# Reading a minibinder interface on NAD(+) diphosphatase

Target, NAD(+) diphosphatase: MEFLELPRLYGKLKADLLGVAGMAVQVMEWDRTNQFCSFCGTRTTLRKKDRARQCPDCGTRYYPRVTPAVLVLISRDKELLLARSPRFPPGTYCLVAGFVEPGETVEEAAEREVREEVGVSIKDLNYFGSQPWPFPHTLMLGFTAKYAGGEVVVNHEEIEDAHWFPVEKLPPLPSKIGLSKRIIAHFVENLD

Starting minibinder, 92 residues: NEEEEELTEKFLDLLFVETKEDLIEEIEEMLREAREEGADPKIIEMLEKMLEGVKKAKSRRAALVQILIHFFGGMGFEDEEFLQMMINFLNQ

The predicted pose of the binder on its target:
């Protein structure tokens, strides 16, 4: 596949190693947590052919888990709605994020997480891209969306604070999730 | 490059080797092949350090951590903070 410019090739090379590292972590965690069959209690064995562990007694196969989560950039004009949990380094904020629940589409999860965490409704949800977060097996799915109404109401069980920030004065982000930085950069570069 | 891509595929395959003893055998074979083919001395050094680490490891999981450390160190993985986070997570 030859559709990348030189700067993107350099970033892709680093992402390839990062992806390999993420796979290794996820595989090793999956291996550790699937040593025994959850139905039979029997020790599983590795199936190299399809990279699964299998119960020799009941035949159940256990594949590495990937858990989807949404990450939502919410904009209003030239402001972004950002939130922080109590566990964040002081003064840092990030995009609204949360896991997809059983039975949901990723779009439904994005709308639900935004409403649950910060109380607002959104529209014009668009997929931006994704990133593995292998601690232990999350796949972050990034979206942009526009504010569609409601007052910011923080869910204090999960969120310490949430505010609209002008793009010229964004707070620092928690490190380690490059997808958040890429979504924000993309939004800023495309402002009219 | 092609040599680094082949090494990466073999590294990923090592994650699915069932025992520490089989890991030793696989790395020994990789090292024999690399020496026969005249591979980059850095790759040979990486495999030698990897083999030494695996032989000293007390378990299969510890051996896999050694393989990970020496693979990414030898490939010039620049994100030292992320690497340390991986190692800390895997050692829990």
């Amino acid at each position: 596949m030859e559709f990348l410019e030189l700067p993107r090739l350099y970033g892709k090379l680093k992402a390839d190693l990062l992806g390999v590292a993420g796979m290794a972590v996820q595989v090793m965690e999956w291996d550790r947590t699937n040593q025994f069959c959850s139905f039979c209690g029997t020790r599983t064995t590795l199936r190299k052919k399809d990279r699964a562990r299998q119960c020799p007694d009941c035949g159940t196969r256990y594949y590495p888990r990937v858990t989807p989560a949404v990450l939502v950039l919410i904009s209003r004009d030239k402001e972004l709605l950002l939130a922080r949990s109590p566990r964040f380094p002081p003064g840092t904020y990030c995009l609204v994020a949360g896991f997809v629940e059983p039975g949901e589409t990723v779009e439904e999860a994005a709308e639900r997480e935004v409403r649950e965490e910060v109380g607002v409704s959104i529209k014009d949800l668009n997929y931006f891209g994704s990133q593995p977060w292998p601690f232990p097996h999350t796949l972050m799915l990034g979206f942009t969306a526009k504010y569609a109404g409601g007052e910011v109401v923080v869910n204090h069980e999960e969120i310490e604070d949430a505010h609209w920030f002008p793009v010229e004065k964004l707070p620092p982000l928690p490190s380690k999730i490059g997808l958040s930085k890429r979504i924000i950069a993309h939004f800023v570069e495309n402002l009219d | 490059n092609e040599e680094e891509e082949e090494l990466t595929e073999k590294f990923l395959d090592l994650l699915f080797v069932e025992t520490k003893e089989d890991l030793i055998e696989e790395i020994e074979e990789m090292l024999r092949e690399a020496r026969e083919e005249g591979a980059d001395p850095k790759i040979i050094e990486m495999l030698e350090k990897m083999l030494e680490g695996v032989k000293k490891a007390k378990s299969r999981r510890a051996a896999l951590v050694q393989i990970l450390i020496h693979f990414f160190g030898g490939m010039g993985f620049e994100d030292e903070e992320f690497l340390q986070m991986m190692i800390n997570f895997l050692n829990q």

The site centers on a largely hydrophobic helical stretch of the target, from L17 to R32. On one side lie target L46, R51 and R53, and on the other a loop carrying target F135 and P136. The binder covers this surface with helices 1, 4 and 5 and adjoining loops.

All structures here are computed, and every verdict on binding is a prediction drawn from them, with nothing measured. Each mutant is built on and compared with the incumbent, the best design up to that point. Substitutions always refer to the binder.

## 1. L15Q

L15, in binder helix 1, rests against target A24 and V27. The predicted effect of glutamine here is negative. It only grazes target A24, V27 and M28, so the likely cost is trading a snug hydrocarbon for an amide that these nonpolar neighbors cannot hydrogen-bond with through their side chains.

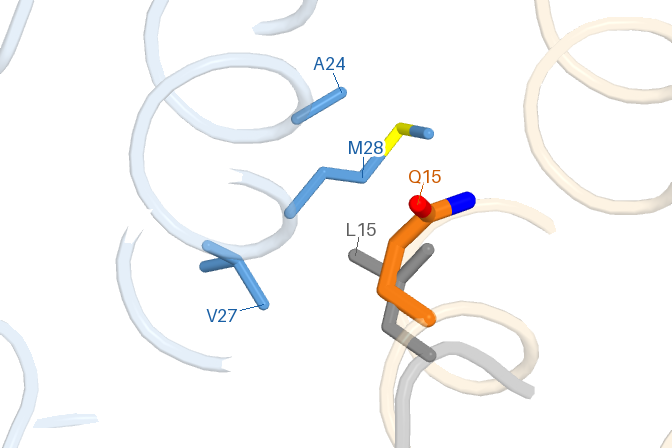
L15Q beside target A24, V27 and M28, with the old side chain in gray, the new one in orange and target residues in blue. In every panel, a dashed line is a polar contact in that particular model; the text goes by what most predictions agree on, which may be fewer bonds.

## 2. E9V

E9 is also in helix 1 but has no lasting contact with the target. The substitution is predicted to be harmless, with no gain either. Valine stays out of the interface too, though binder L15 picks up target M28. The starting design remains the incumbent.

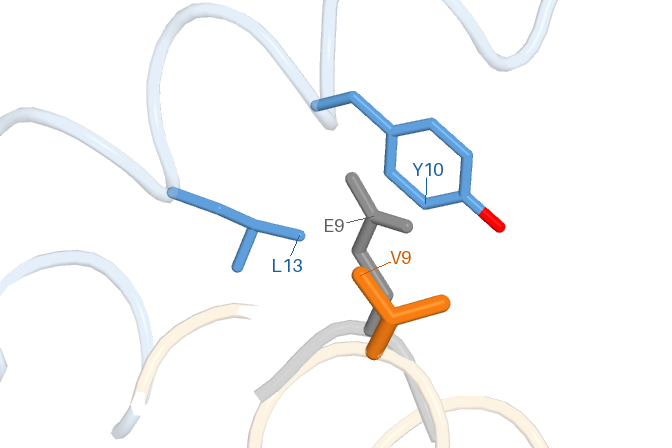
E9V, shown with target Y10 and L13.

## 3. R60G/F72S/E78T/M86Q

In helix 4, R60 forms a salt bridge with target D31 while sitting near the similarly charged target R53, and F72 covers target V20 and A21. E78 is a loop residue without regular target contact, and M86 in helix 5 touches target A21 and V25.

The set is predicted to be very harmful. The binder can no longer be placed reliably, so there are no new contacts to read. Losing a salt bridge and making two hydrophobic positions polar could each contribute, as could a helix-weakening glycine.

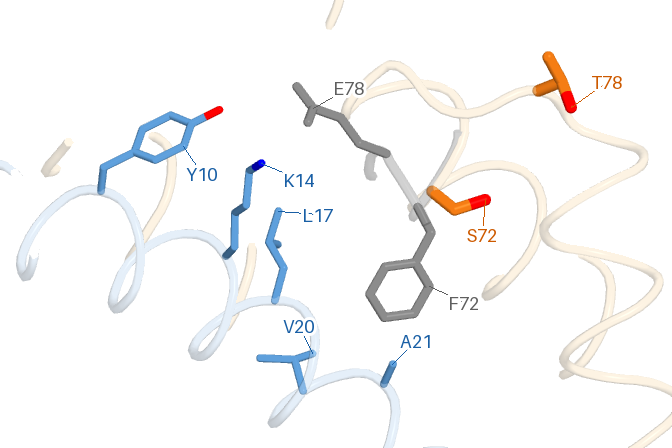
F72S and E78T laid onto the earlier design's pose, with target Y10, K14, L17, V20 and A21.

## 4. F16Y

F16 in helix 1 lies against target M23, V27, W30 and R51. Adding a hydroxyl has a neutral predicted effect, and the incumbent stays. Tyrosine keeps target V27, W30 and R51 but lets go of M23, which suggests that either ring serves this partly polar spot.

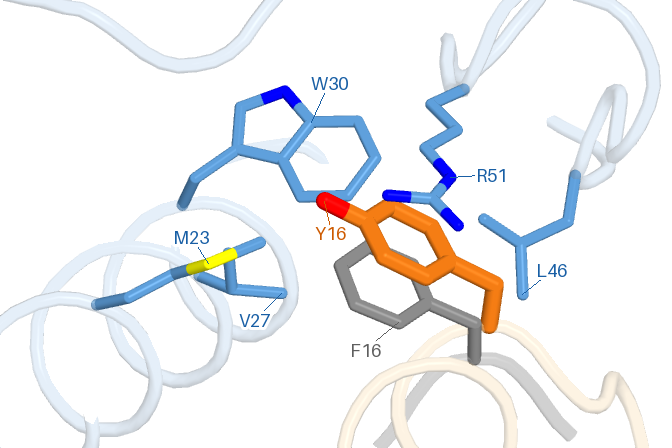
F16Y among target M23, V27, W30, L46 and R51.

## 5. F16Y/E45K/R61W/V65I

F16 starts with the contacts just described, and E45 in helix 3 is off the interface. In helix 4, R61 hydrogen-bonds to the backbone of target M28 but presses against target R32, another positive charge. V65 only brushes target M28.

The predicted effect is positive, and this mutant becomes the incumbent. W61 lies against target M28 and R32, Y16 behaves as before, K45 stays clear, and I65 still just skims target M28. Binder L15 gains target M28, while F89 and L90 gain backbone hydrogen bonds with target R32.

Replacing a charge repulsion with a broad ring is a plausible explanation. F16Y was neutral alone, but the other three are not separated, so R61W cannot take the credit.

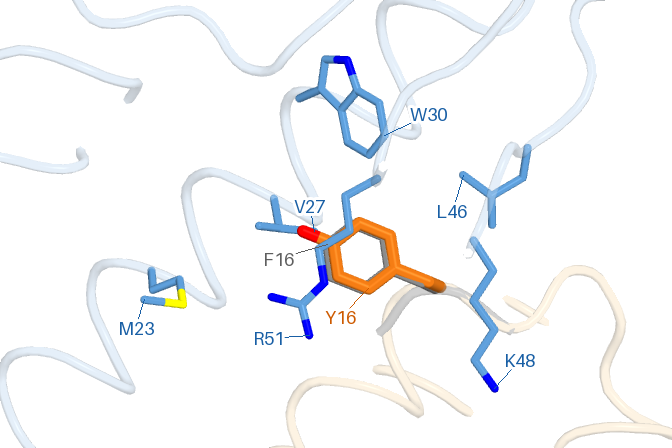
F16Y in the combined mutant, with target M23, V27, W30, L46, K48 and R51.

## 6. E9V

In the new incumbent, E9 still makes no persistent contact with the target. Valine is again predicted to be harmless and is not kept. It finds no partner, so this helix 1 position seems to matter little in either background.

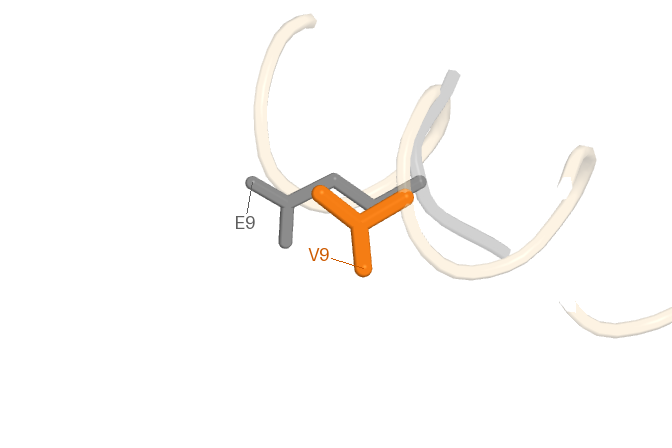
E9V, with no target residue near enough to draw.

## 7. V17N/E18Y/F71Y/F72L

V17 and E18 are in the loop after helix 1. V17 grazes target L46, while E18 rests on that residue, hydrogen-bonds to its backbone and forms a salt bridge with target R53. In helix 4, F71 touches target L17, and F72 spans target L17, V20 and A21.

Together the substitutions are predicted to be harmful. N17 still grazes target L46, but Y18 loses its hold entirely. Y71 only skims target V20, and L72 retains just A21. Binder Y16 gains a hydrogen bond to target R51, while D13 loses its salt bridge there. The lost acidic anchor and the thinner hydrophobic cover are both reasonable suspects.

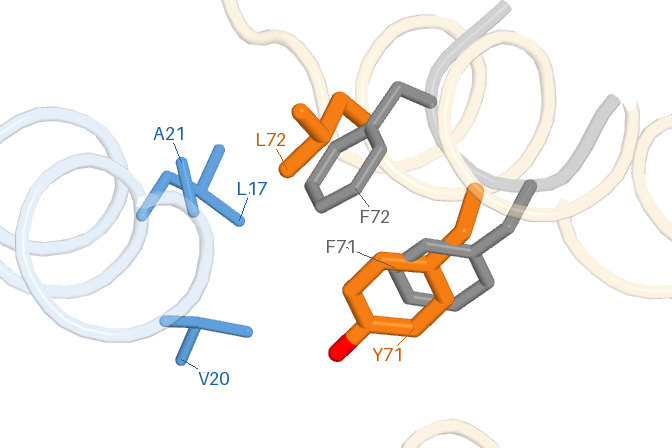
F72L and F71Y near target L17, V20 and A21.

## 8. I65K

I65 in helix 4 makes only glancing contact with target M28. Lysine leaves predicted binding essentially unchanged and is not adopted. It brushes the same methionine, and the position is probably peripheral enough for the charged tip to stay in water.

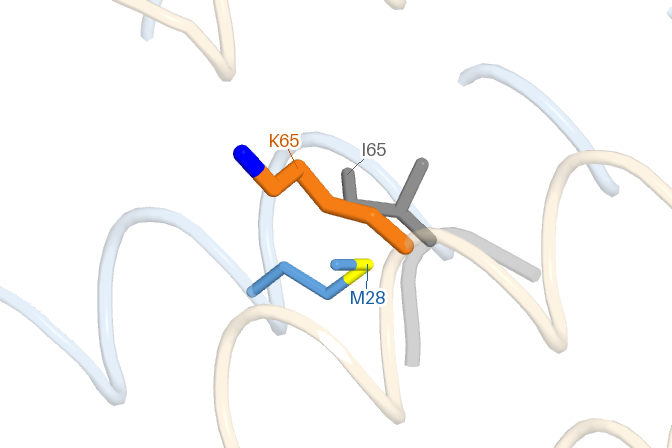
I65K next to target M28.

## 9. E18D

E18 ties the binder loop to target L46 and R53. Shortening it is predicted to be harmless, and the incumbent keeps glutamate. Aspartate preserves the L46 contact, the backbone hydrogen bond and the salt bridge, although it sits near the acidic target D31. The carboxylate appears to matter more than the chain length.

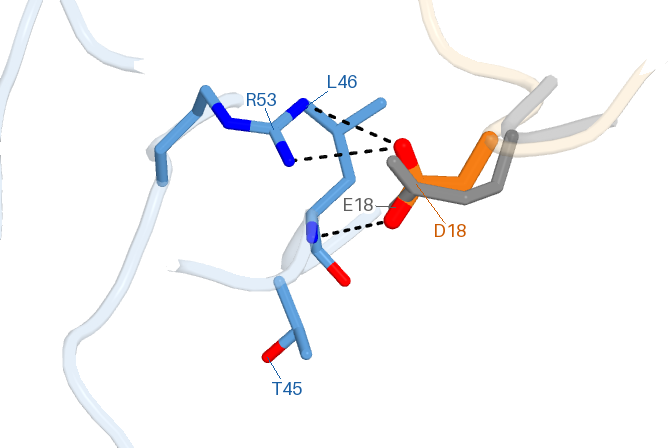
E18D with target T45, L46 and R53.

## 10. L68A

L68 in helix 4 touches target M28. The predicted effect of trimming it is neutral, so leucine stays. Alanine does not reach the target, and binder L64 and M86 lose target M28 and A21, respectively. Evidently these contacts add little, perhaps because leucine fills the space only loosely.

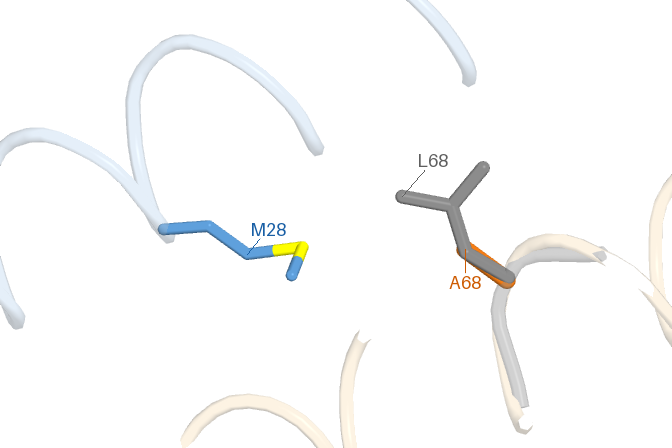
L68A opposite target M28.

## 11. D13I/Y16K/F72Y/M85R

D13 in helix 1 forms a salt bridge with target R51, and Y16 lies on target V27, W30 and R51. F72 covers target L17, V20 and A21, while M85 in helix 5 meets target W133 and F135.

The predicted effect is strongly negative, and no trustworthy binding arrangement emerges. Removing an acid and adding a lysine beside target R51 probably turns attraction into repulsion. The other two substitutions bring polar groups to hydrophobic surfaces, so the blame cannot be assigned to any one.

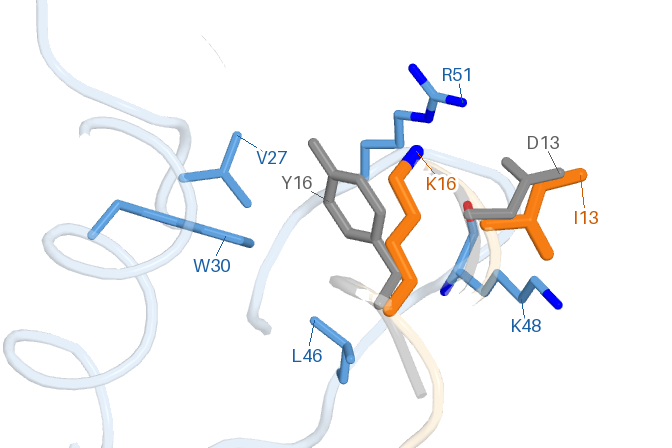
Y16K and D13I laid onto the earlier design's pose, with target V27, W30, L46, K48 and R51.

## 12. L68F

Back in helix 4, L68 touches only target M28. Phenylalanine is predicted to be helpful, and this mutant takes over as the incumbent.

The ring reaches target A21, A24, V25 and M28. Farther off, binder D79 gains a salt bridge with target K176, and F82 gains target W133 and K176 while giving up A21. Binder L64 loses target M28. The small target alanines probably leave a hollow that leucine underfills, which would explain why shrinking the residue costs little while a ring pays off.

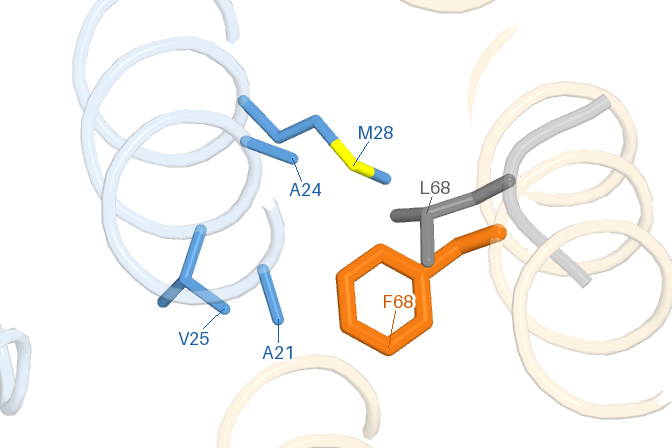
L68F against target A21, A24, V25 and M28.

## 13. F11L/D13W/M75P/F89Y

F11 in helix 1 covers target V20 and A24, and D13 pairs with target R51. M75 in helix 4 touches target L17. F89 in helix 5 sits among target V25, E29, F135 and P136.

This combination is predicted to be severely harmful. L11, W13 and P75 all fall out of contact, and binder E18 loses its salt bridge with target R53. Proline may also distort helix 4. Y89 keeps its neighbors and adds a hydrogen bond to target E29, so the damage more likely comes from the other three.

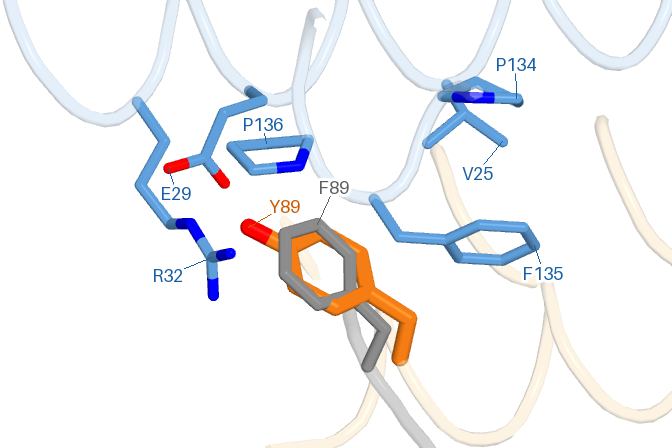
F89Y with target V25, E29, R32, P134, F135 and P136.

## 14. E9L/E52D/W61H/F82L

E9 and the helix 3 residue E52 have no regular target partners. W61 lies against target M28 and R32, and F82 in helix 5 contacts target L18, W133, F135 and K176.

The mutant is predicted to be harmless overall and does not displace the incumbent. H61 keeps only target R32 and L82 only target F135, while D52 stays clear. L9 grazes target L13, and binder T8 and L64 gain target L13 and M28, respectively. Those gains might offset the losses, but the contacts do not clearly explain the tie.

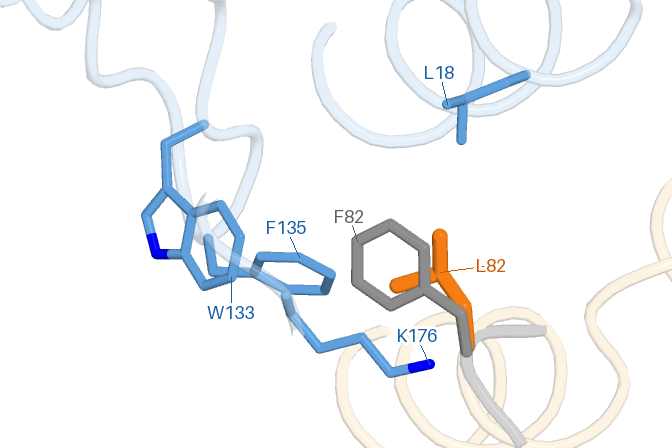
F82L beside target L18, W133, F135 and K176.

## 15. Y16F

Y16 rests on target V27, W30 and R51. Going back to phenylalanine has no appreciable predicted effect, so tyrosine stays. The ring keeps those contacts and adds target L6 and L46. As in mutant 4, the hydroxyl looks optional.

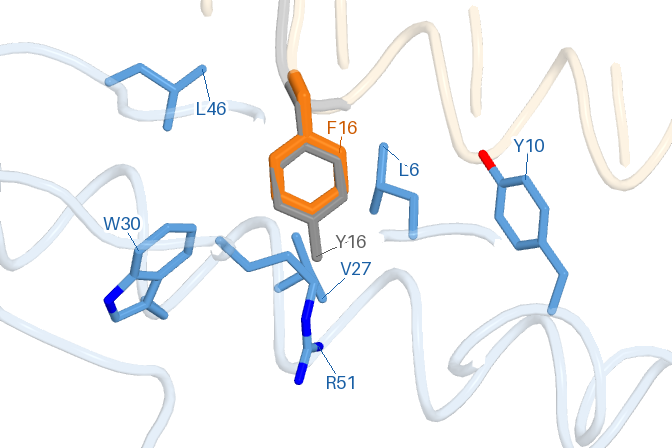
Y16F with target L6, Y10, V27, W30, L46 and R51.

## 16. F82I

F82 sits among target L18, W133, F135 and K176. For isoleucine, the predicted effect is negative. It leaves all of these and touches target L6 instead, and binder D79 loses its salt bridge with target K176.

Leucine was tolerated in mutant 14, albeit with other substitutions, so losing the ring may not be the whole story. Isoleucine branches close to the backbone, which may suit this helix position poorly and keep it from reaching target F135.

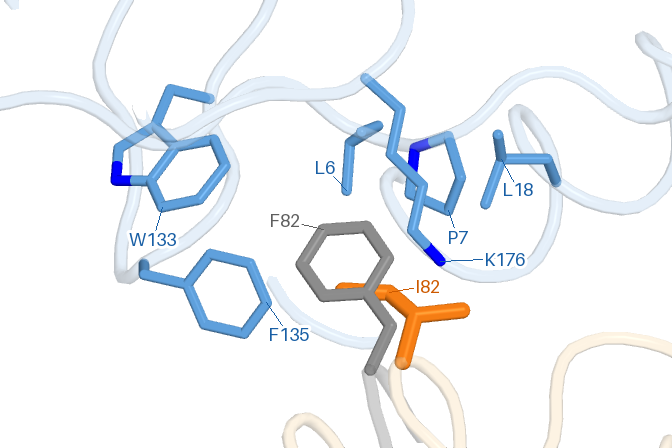
F82I with target L6, P7, L18, W133, F135 and K176.

## 17. L15F/V17L/E18R/F68I

L15 contacts target A24, V27 and M28, and V17 skims target L46. E18 holds target L46 and R53, while F68 spans target A21, A24, V25 and M28.

The predicted effect is negative by a wide margin. F15 loses target V27, I68 keeps only target A24, and L17 merely brushes target L46 and K48. R18 retains the L46 contact and backbone hydrogen bond but cannot form a salt bridge with target R53. The binder's D79 also parts from target K176. Charge reversal and poorer hydrophobic fit probably both contribute.

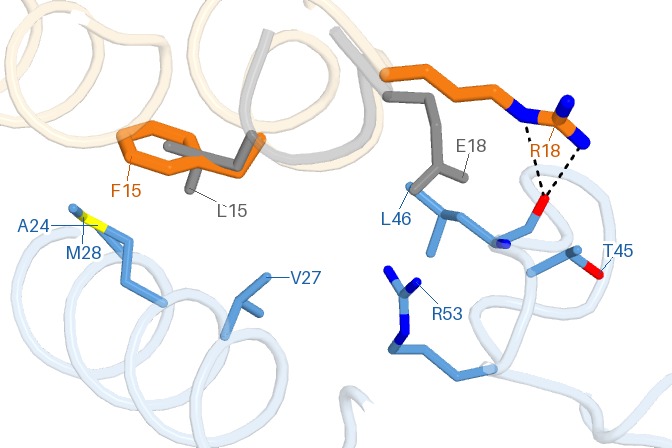
L15F and E18R with target A24, V27, M28, T45, L46 and R53.

## What the predictions favor

The best design overall is mutant 12, which carries F16Y/E45K/R61W/V65I/L68F. Its modelled interface is confident, and it is predicted to bind far better than the start.

Final sequence: NEEEEELTEKFLDLLYVETKEDLIEEIEEMLREAREEGADPKIIKMLEKMLEGVKKAKSRWAALIQIFIHFFGGMGFEDEEFLQMMINFLNQ

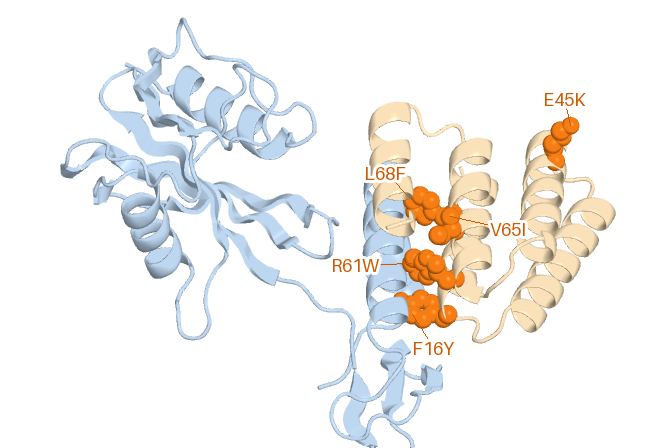
The final complex, with the target in pale blue, the binder in pale orange and side chains that differ from the start as orange spheres.

The predictions favor close hydrophobic cover of the target helix from L17 to M28. The clearest single-substitution evidence supports phenylalanine at binder 68 and leucine over glutamine at binder 15. Binder F11, F72, M75 and M86 extend that cover, though they were only changed in groups. Binder 16 takes either phenylalanine or tyrosine against target V27 and W30.

Around target W133 and F135, the models favor keeping binder F82, M85 and F89, with leucine possibly acceptable at 82. Beside target R32, a ring at binder 61 appears preferable to arginine, though this was never tested alone.

At the edges, the favored design matches charges: binder D13 with target R51, an acid at binder 18 with target R53, binder R60 with target D31, and binder D79 and E81 with target K176. Binder 9 and 65 are tolerant and offer little gain.

The predictions argue against polar side chains over the central hydrophobic patch and against isoleucine at binder 82. Less directly, they also argue against dropping the acids or adding positive charge opposite target R51 and R53.